A binder for this site has to cover an exposed hydrophobic patch, built from phenylalanine, leucine, isoleucine and proline, while accommodating the arginines and glutamates around its edge. The target is the molybdopterin synthase sulfur carrier subunit from core chlorophytes, and the binder is a nanobody. Every structure and binding outcome here is a computer prediction, with no measurement behind it.

Target: MVDVTVLFFARSRELSGTSEARISLQPGSTTKTLMQQLLSQYPQLEELQGNFVFSLNQEYLGVDEEQQLKSGDEVAVIPPISGG

Starting nanobody: QVKLEESGGGLVQAGGSLRLSCAASGSISKLVEIGWFRQAPGKEREFVADILSIGDGPYYADSVKGRFTIYRDNYKNTVYLQMNSLKPEDTAVYYCNARGLSRRSDYWGQGTQVTVSS

A model of the two together, with the target as the first chain:
Amino acid sequence: MVDVTVLFFARSRELSGTSEARISLQPGSTTKTLMQQLLSQYPQLEELQGNFVFSLNQEYLGVDEEQQLKSGDEVAVIPPISGG
Amino acid sequence: QVKLEESGGGLVQAGGSLRLSCAASGSISKLVEIGWFRQAPGKEREFVADILSIGDGPYYADSVKGRFTIYRDNYKNTVYLQMNSLKPEDTAVYYCNARGLSRRSDYWGQGTQVTVSS
Repeated sequence: MVDVTVLFFARSRELSGTSEARISLQPGSTTKTLMQQLLSQYPQLEELQGNFVFSLNQEYLGVDEEQQLKSGDEVAVIPPISGG
Repeated sequence: QVKLEESGGGLVQAGGSLRLSCAASGSISKLVEIGWFRQAPGKEREFVADILSIGDGPYYADSVKGRFTIYRDNYKNTVYLQMNSLKPEDTAVYYCNARGLSRRSDYWGQGTQVTVSS
């Protein structure tokens, strides 16, 4: 299993109900696999689907960028601009 | 290390206004988010508003939309919460929170009391 820490900010924090979660994934999992698991565990995040910004270990990922995950990785889920 | 200092709380009549300030100092260049939470006696702490460094739009809890405005002064490294049309239900200790991209980068102020009398 690959164990990662997910950090939630702003609207993603509210929708998930937590600022941090530990997520276990199958070996070979990627940032796209993680997205699918997060939507399964926190279905309210569907409001943001496709509009998140990810960072992997404090480095922002580009749109459509996919990276393989390792145990101990930290992934931030940062929502886009939302109406105020 | 990041230090957050809140100010601007106090006693105000319903319908009135207050402005809270959260001054950030220290290693602030790595912060992603600065915002406000509040906690009334006997209740769980709840989100109020925040501002992200990579997004332009602030985000508000539904209970304060249209009444509260969060904004920042990058020169002073200070985030403000303008609270208008205050209600007794807004009475709480208000906490500034700042976070970076690391789980270790999570900082809280000491809190400032806001009391809204009817």

Numbering is sequential along each chain, without an antibody scheme. Mutations are always in the binder, and each round is compared with the working design, the best so far.

## Round 1: Val32 and Gly100

Could p.Val32Thr with p.Gly100Leu weaken the interaction? Val32 in CDR1 rests on the target's Phe9, which Gly100 in CDR3 grazes.

Prediction: Yes, it likely weakens it greatly. No reliable pose emerges. Added polarity or added bulk beside the ring could be responsible.

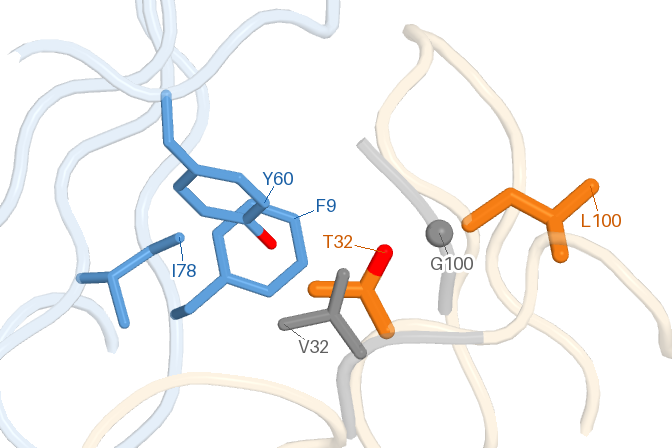
Mutations p.Val32Thr and p.Gly100Leu, old side chains gray and new orange, with target Phe9, Tyr60 and Ile78 in blue. Only one of the repeated predictions is pictured each time, with dashes for its possible hydrogen bonds; the description keeps to bonds found in a majority of the models.

## Round 2: Glu33 and Gly100

How does p.Glu33Phe with p.Gly100Trp compare with the working design? Glu33 in CDR1 joins Gly100 at target Phe9, hydrogen-bonds to Ala10's backbone and forms a salt bridge with Arg13.

Prediction: It probably underperforms badly. The binding mode is uncertain. Phenylalanine cannot make glutamate's polar bonds, and tryptophan may not fit.

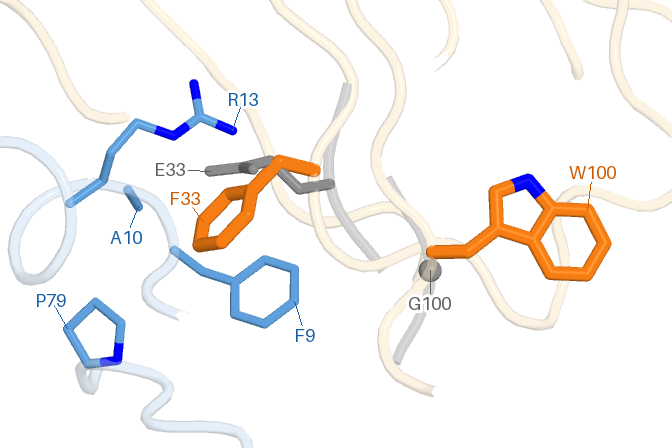
Mutations p.Glu33Phe and p.Gly100Trp, laid onto the earlier pose, near target Phe9, Ala10 and Arg13.

## Round 3: Leu52

Does p.Leu52Met disrupt association? Leu52 in CDR2 lies against target Ala10 and Pro79.

Prediction: No, association looks about the same, so leucine stays. Methionine keeps Ala10 and trades Pro79 for Phe9, plausibly an even exchange of hydrophobic contact.

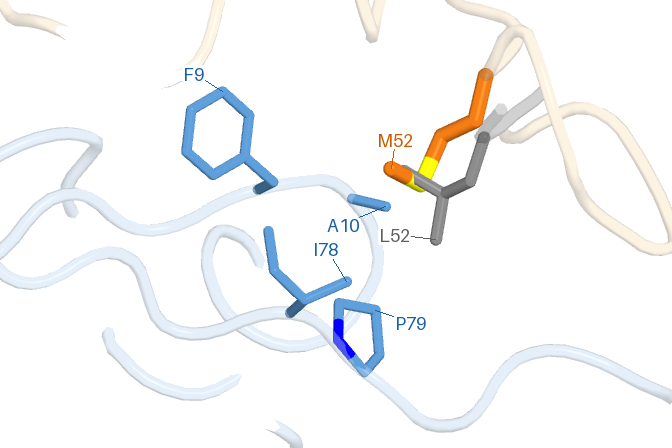
Mutation p.Leu52Met near target Phe9, Ala10 and Pro79.

## Round 4: Leu101 and Ser102

Could p.Leu101Asp with p.Ser102Asn weaken the interaction? In CDR3, Leu101 contacts target Ser55, Gln58 and Tyr60, and Ser102 contacts Gln58.

Prediction: Yes, a severe weakening is likely. The nanobody cannot be placed with confidence. Burying a carboxylate where leucine sat may be costly, though neither mutation is tested alone.

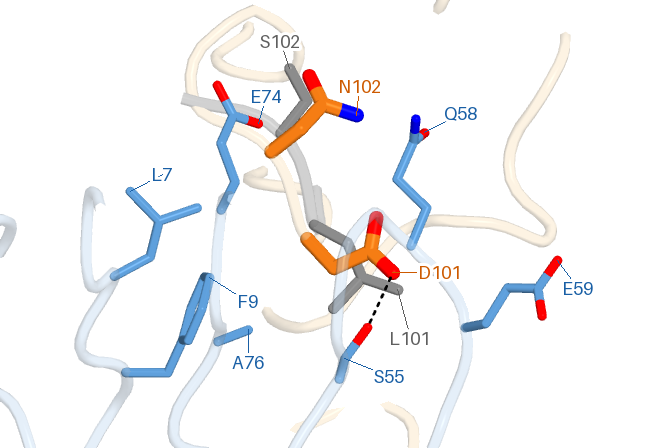
Mutations p.Leu101Asp and p.Ser102Asn near target Ser55, Gln58 and Glu74.

## Round 5: Lys30, Gly55 and Tyr59

How do p.Lys30Arg, p.Gly55Tyr and p.Tyr59Asn fare together? Lys30 in CDR1 has no steady partner. In CDR2, Gly55 brushes target Ile81 and Tyr59 leans on Arg11.

Prediction: They probably outperform the working design, and all three carry forward. Tyr55 settles on target Pro80, Arg30 grazes Gln58, and Asn59 skims the stretch around Arg11. Framework Phe47 gains target Glu14, while Ile54 loses Ile78. Aromatic rings pack well on proline, but the credit belongs to the trio.

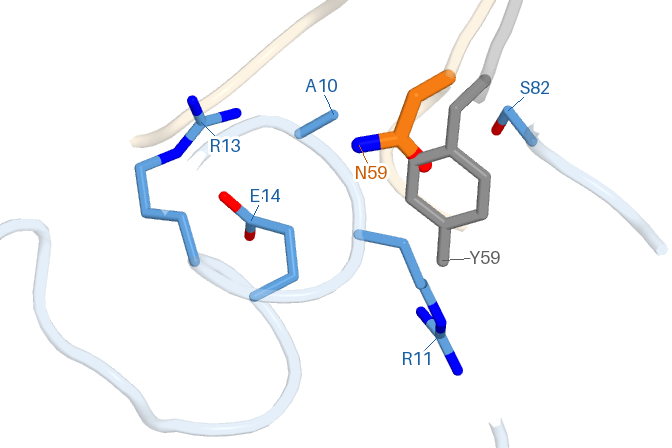
Mutation p.Tyr59Asn near target Ala10, Arg11, Arg13 and Glu14.

## Round 6: Arg103 and Asp106

Does p.Arg103Pro with p.Asp106Asn disrupt association? Arg103 in CDR3 pairs with target Glu20, sits near the like-charged Arg22, and touches Glu74, including through a backbone hydrogen bond. Asp106 makes no lasting contact.

Prediction: No, association should improve, and both are kept. Pro103 nestles against target Leu7 and Glu74, and binder Arg104 gains a salt bridge to Glu74. Asn106 remains unengaged. Less repulsion and a stiffer loop may outweigh the lost bonds.

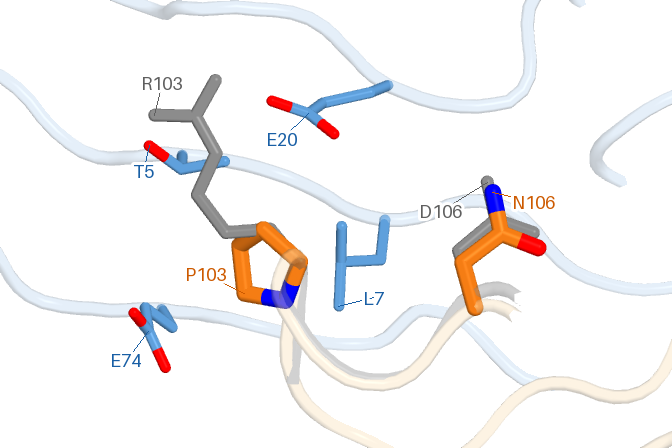
Mutations p.Arg103Pro and p.Asp106Asn with target Leu7, Glu20 and Glu74.

## Round 7: Ile34

Could p.Ile34Val weaken the interaction? Ile34 in CDR1 has no steady hold on the target.

Prediction: Unlikely; it should stay similar, and isoleucine remains. Valine finds no partner either, so the missing carbon probably matters little.

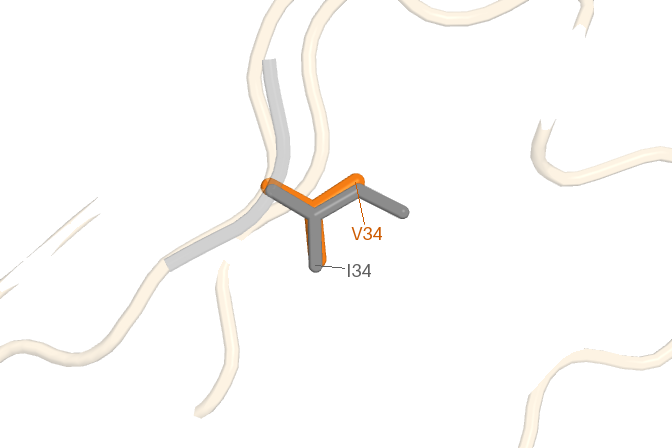
Mutation p.Ile34Val, with no target residue close enough to draw.

## Round 8: Asp50, Arg99 and Arg104

How do p.Asp50Glu, p.Arg99Leu and p.Arg104Lys compare with the working design? Asp50 in CDR2 touches target Ala10 and pairs with Arg13. Arg99 in CDR3, though near Arg13's positive charge, lies on Phe9 and hydrogen-bonds to the backbone of Phe8 and Ser19. Arg104 pairs with Glu74.

Prediction: They probably fall far short. Glu50 preserves its contacts, but Leu99 keeps only Phe9, Lys104 lets go, and binder Phe47 leaves target Arg13 and Glu14. The lost polar bonds are the likely cost.

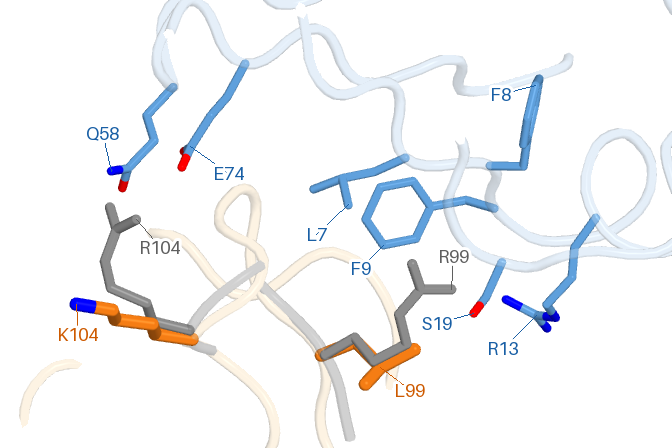
Mutations p.Arg99Leu and p.Arg104Lys with target Phe8, Phe9, Ser19 and Glu74.

## Round 9: Ser53

Does p.Ser53Val disrupt association? Ser53 in CDR2 makes no consistent target contact.

Prediction: No, association is expected to improve, and valine joins the working design. Val53 has no partner itself, but binder Val32 and Leu52 now reach target Ile78, while Leu101 loses a contact with Phe9. The branched side chain may help by shaping the loop.

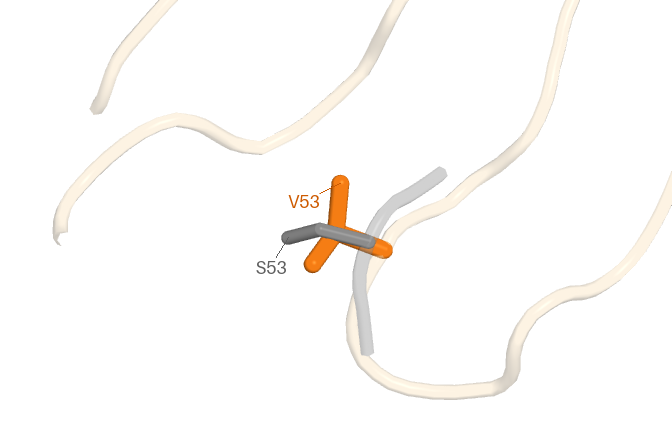
Mutation p.Ser53Val, with no target residue within drawing range.

## Round 10: Ile54 and Asn59

Could p.Ile54Val with p.Asn59Tyr weaken the interaction? Ile54 in CDR2 presses on target Tyr60, and Asn59 lightly touches Ala10, Arg11, Arg13 and Glu14.

Prediction: Yes, probably by a wide margin. Tyr59 hydrogen-bonds to target Arg11 and contacts Glu14, but Val54 hardly reaches Tyr60 and binder Asp50 loses Ala10. The new bond apparently cannot offset looser packing elsewhere.

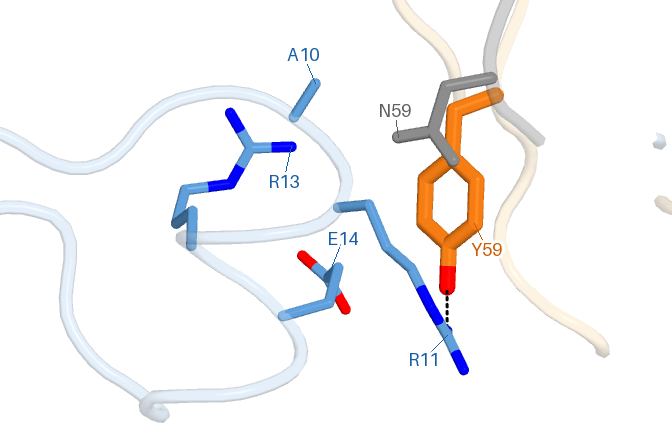
Mutation p.Asn59Tyr near target Arg11 and Glu14.

## Round 11: Ile54 and Gly57

How does p.Ile54Leu with p.Gly57Pro fare? Ile54 meets target Tyr60, while Gly57, also in CDR2, brushes Ile81.

Prediction: It probably underperforms the working design. Leu54 has no steady contact, and Pro57 only grazes target Ser82. Isoleucine's shape may matter, or proline may strain the loop.

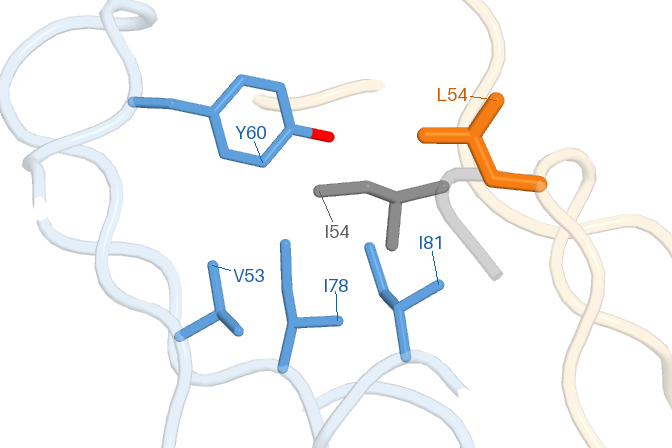
Mutation p.Ile54Leu with target Tyr60, Ile78 and Ile81.

## Round 12: Ser102

Does p.Ser102Thr disrupt association? Ser102 sits against target Gln58.

Prediction: No, association appears essentially unaffected, and serine stays. Threonine keeps that contact and hydrogen-bonds to target Glu74, perhaps gaining little because water serves that carboxylate equally well.

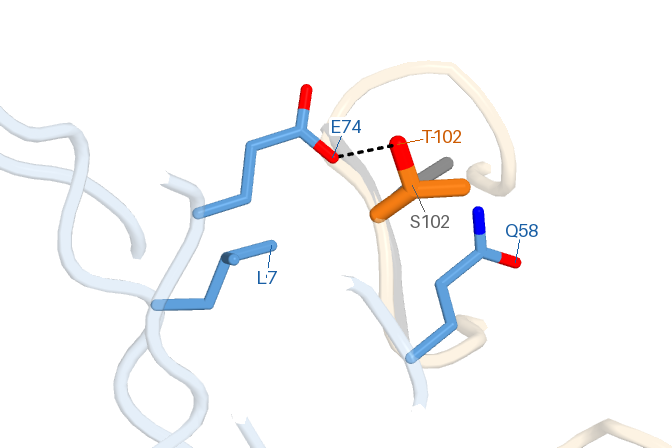
Mutation p.Ser102Thr near target Gln58 and Glu74.

## Round 13: Gly100

Could p.Gly100Ser weaken the interaction? Gly100 now grazes target Leu7 and Phe9.

Prediction: Yes, it likely weakens it sharply. Serine still brushes Phe9, and binder Val32 loses target Ile78, changes that hardly explain so large a drop. CDR3 may need glycine's backbone freedom or tiny size, which would also fit the leucine and tryptophan variants.

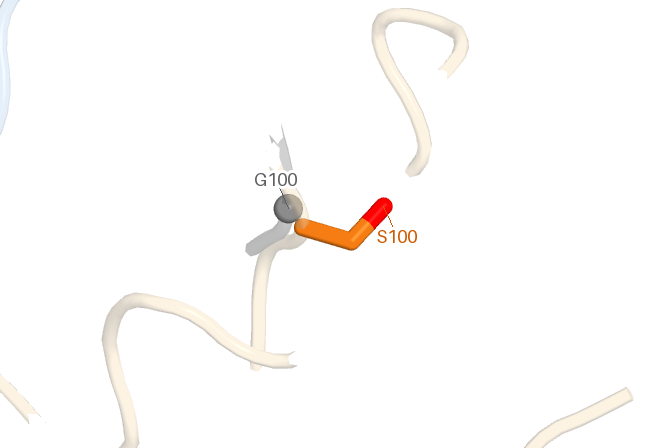
Mutation p.Gly100Ser, with no target residue near enough to show.

## Round 14: Asn59 and Gly100

How does p.Asn59His with p.Gly100Pro compare? Asn59 skims the target around Arg11, and Gly100 skims Leu7 and Phe9.

Prediction: It probably does far worse than the working design. No dependable complex emerges. Losing glycine could suffice, so histidine's effect remains unknown.

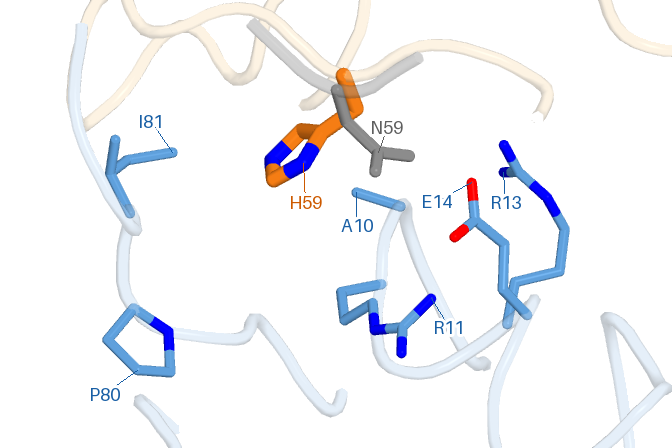
Mutation p.Asn59His near target Ala10, Arg11, Arg13 and Glu14.

## Round 15: Glu33, Ser102 and Pro103

Do p.Glu33Gly, p.Ser102Arg and p.Pro103Phe disrupt association? Glu33 engages target Phe9, Ala10 and Arg13, Ser102 touches Gln58, and Pro103 meets Leu7 and Glu74.

Prediction: Yes, severe disruption is expected. The pose is unresolved. Glycine removes Glu33's bonding group, and two large side chains may crowd CDR3.

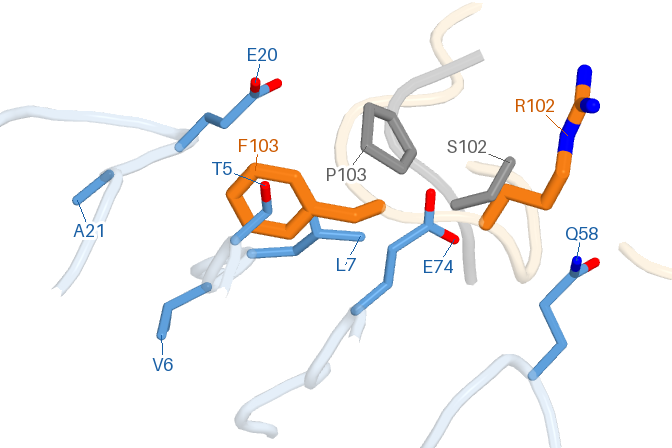
Mutations p.Pro103Phe and p.Ser102Arg, laid onto the earlier pose, near target Leu7, Gln58 and Glu74.

## Round 16: Asn59

Could p.Asn59Val weaken the interaction? Asn59 makes only glancing contact with target Ala10, Arg11, Arg13 and Glu14.

Prediction: Yes, it likely weakens it. Valine packs against Ala10 and Glu14, but binder Phe47, Asp50 and Leu101 lose target Glu14, Ala10 and Ser55, respectively. Closer packing here may displace more useful contacts.

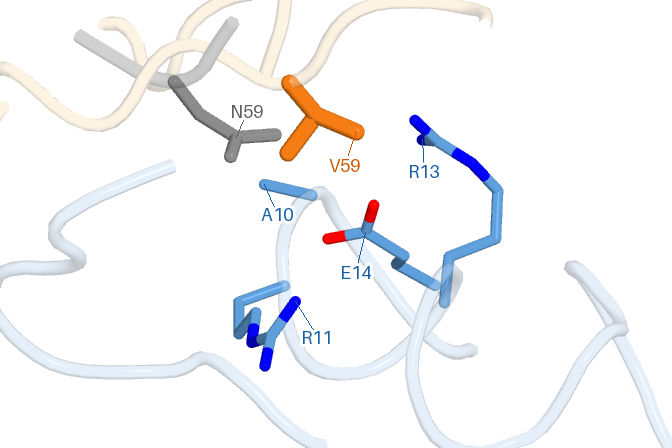
Mutation p.Asn59Val near target Ala10 and Glu14.

## Round 17: Glu33, Ile54 and Arg99

How do p.Glu33Leu, p.Ile54Phe and p.Arg99Glu fare together? Glu33 and Arg99 both touch target Phe9 and bond to nearby backbone, Glu33 pairs with Arg13, and Ile54 contacts Tyr60.

Prediction: They probably trail the working design by far. The pose shifts. Phe54 meets target Val53 and Tyr60, and Glu99 pairs with Arg13, but Leu33 disengages. Turning repulsion into attraction seemingly cannot replace the lost backbone bonds.

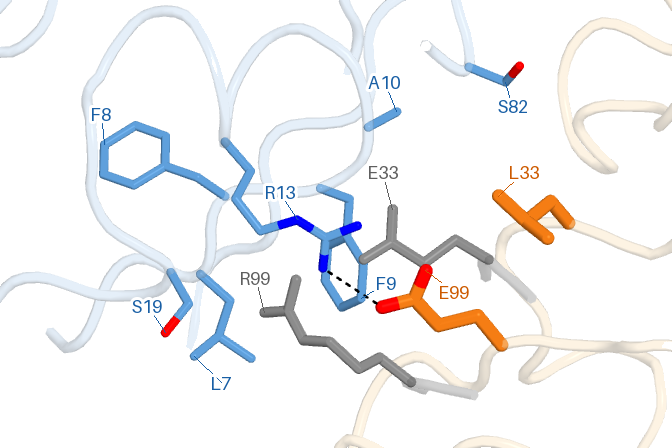
Mutations p.Arg99Glu and p.Glu33Leu with target Phe9, Ala10, Arg13 and Ser19.

## Round 18: Asp50, Tyr55 and Leu101

Do p.Asp50Asn, p.Tyr55Ala and p.Leu101Ile disrupt association? Asp50 engages target Ala10 and Arg13, Tyr55 covers Pro80 and Ile81, and Leu101 contacts Ser55, Gln58 and Tyr60.

Prediction: Yes, association is expected to suffer heavily. No trustworthy pose results. The lost charge, lost ring and altered branching could each contribute.

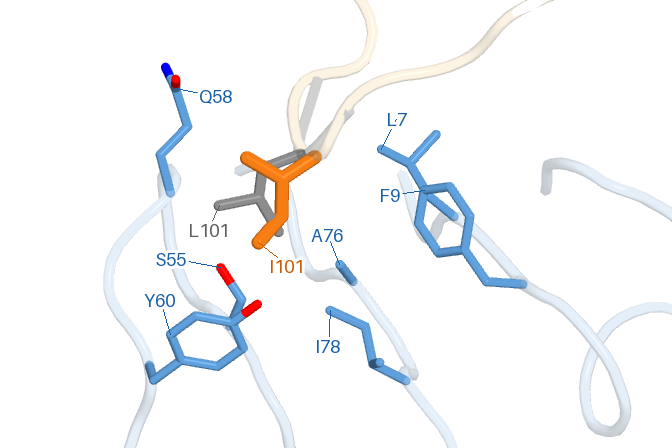
Mutation p.Leu101Ile near target Ser55, Gln58 and Tyr60.

## Round 19: Arg30 and Arg99

Could p.Arg30Asn with p.Arg99His weaken the interaction? Arg30 hydrogen-bonds to the backbone of target Gln58. Arg99 bonds to that of Phe8 and Ser19 and lies on Phe9.

Prediction: Yes, it likely weakens it greatly. Asn30 still bonds to Gln58, but His99 keeps only Phe9, and binder Phe47 and Asp50 lose packing. Histidine probably lacks the reach for arginine's backbone bonds.

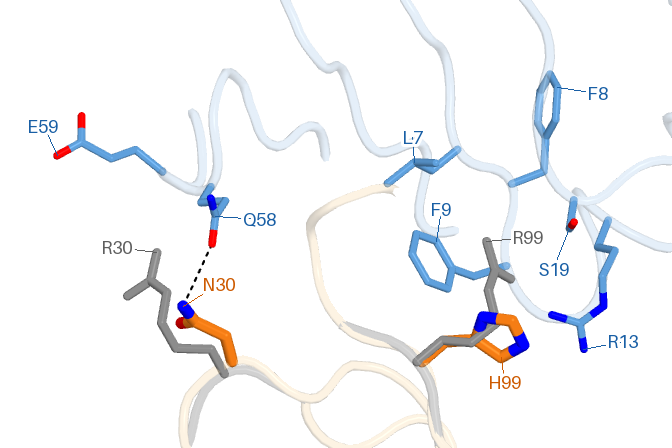
Mutations p.Arg99His and p.Arg30Asn with target Phe8, Phe9, Ser19 and Gln58.

## What the target wants

The best design comes from round 9, carrying p.Lys30Arg, p.Ser53Val, p.Gly55Tyr, p.Tyr59Asn, p.Arg103Pro and p.Asp106Asn. It is predicted to bind far better than the start, with a confidently modelled interface.

Final nanobody: QVKLEESGGGLVQAGGSLRLSCAASGSISRLVEIGWFRQAPGKEREFVADILVIYDGPNYADSVKGRFTIYRDNYKNTVYLQMNSLKPEDTAVYYCNARGLSPRSNYWGQGTQVTVSS

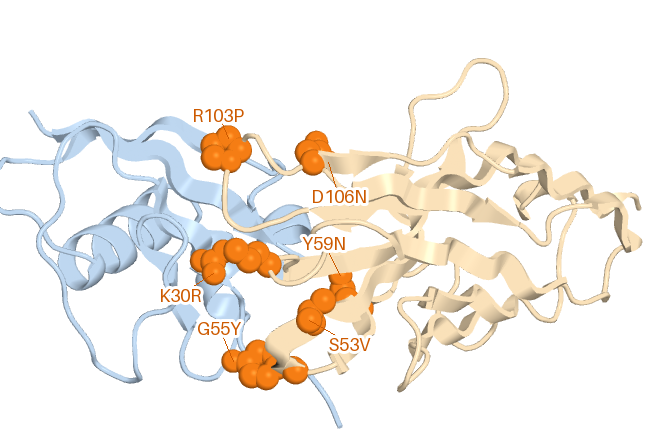
The final complex, target pale blue and binder pale orange, with side chains that differ from the start as orange spheres.

The predictions favor hydrophobic cover: binder Val32 and Leu52 around target Phe9, Ala10 and Ile78, Ile54 and Leu101 on Tyr60, Tyr55 on Pro80 and Ile81, and Pro103 on Leu7. Val53 seems to support this indirectly.

Around that cover, they favor acidic binder residues at 33 and 50 facing target Arg13, and arginines at 30, 99 and 104 reaching Gln58, the backbone of Phe8 and Ser19, and Glu74, respectively. Most of these preferences rest on combined mutations.

Methionine at binder position 52 and threonine at 102 look tolerated. The predictions argue against replacing Gly100, swapping Asn59 for valine, or giving up the backbone hydrogen bonds of Glu33 and Arg99, even for a new salt bridge.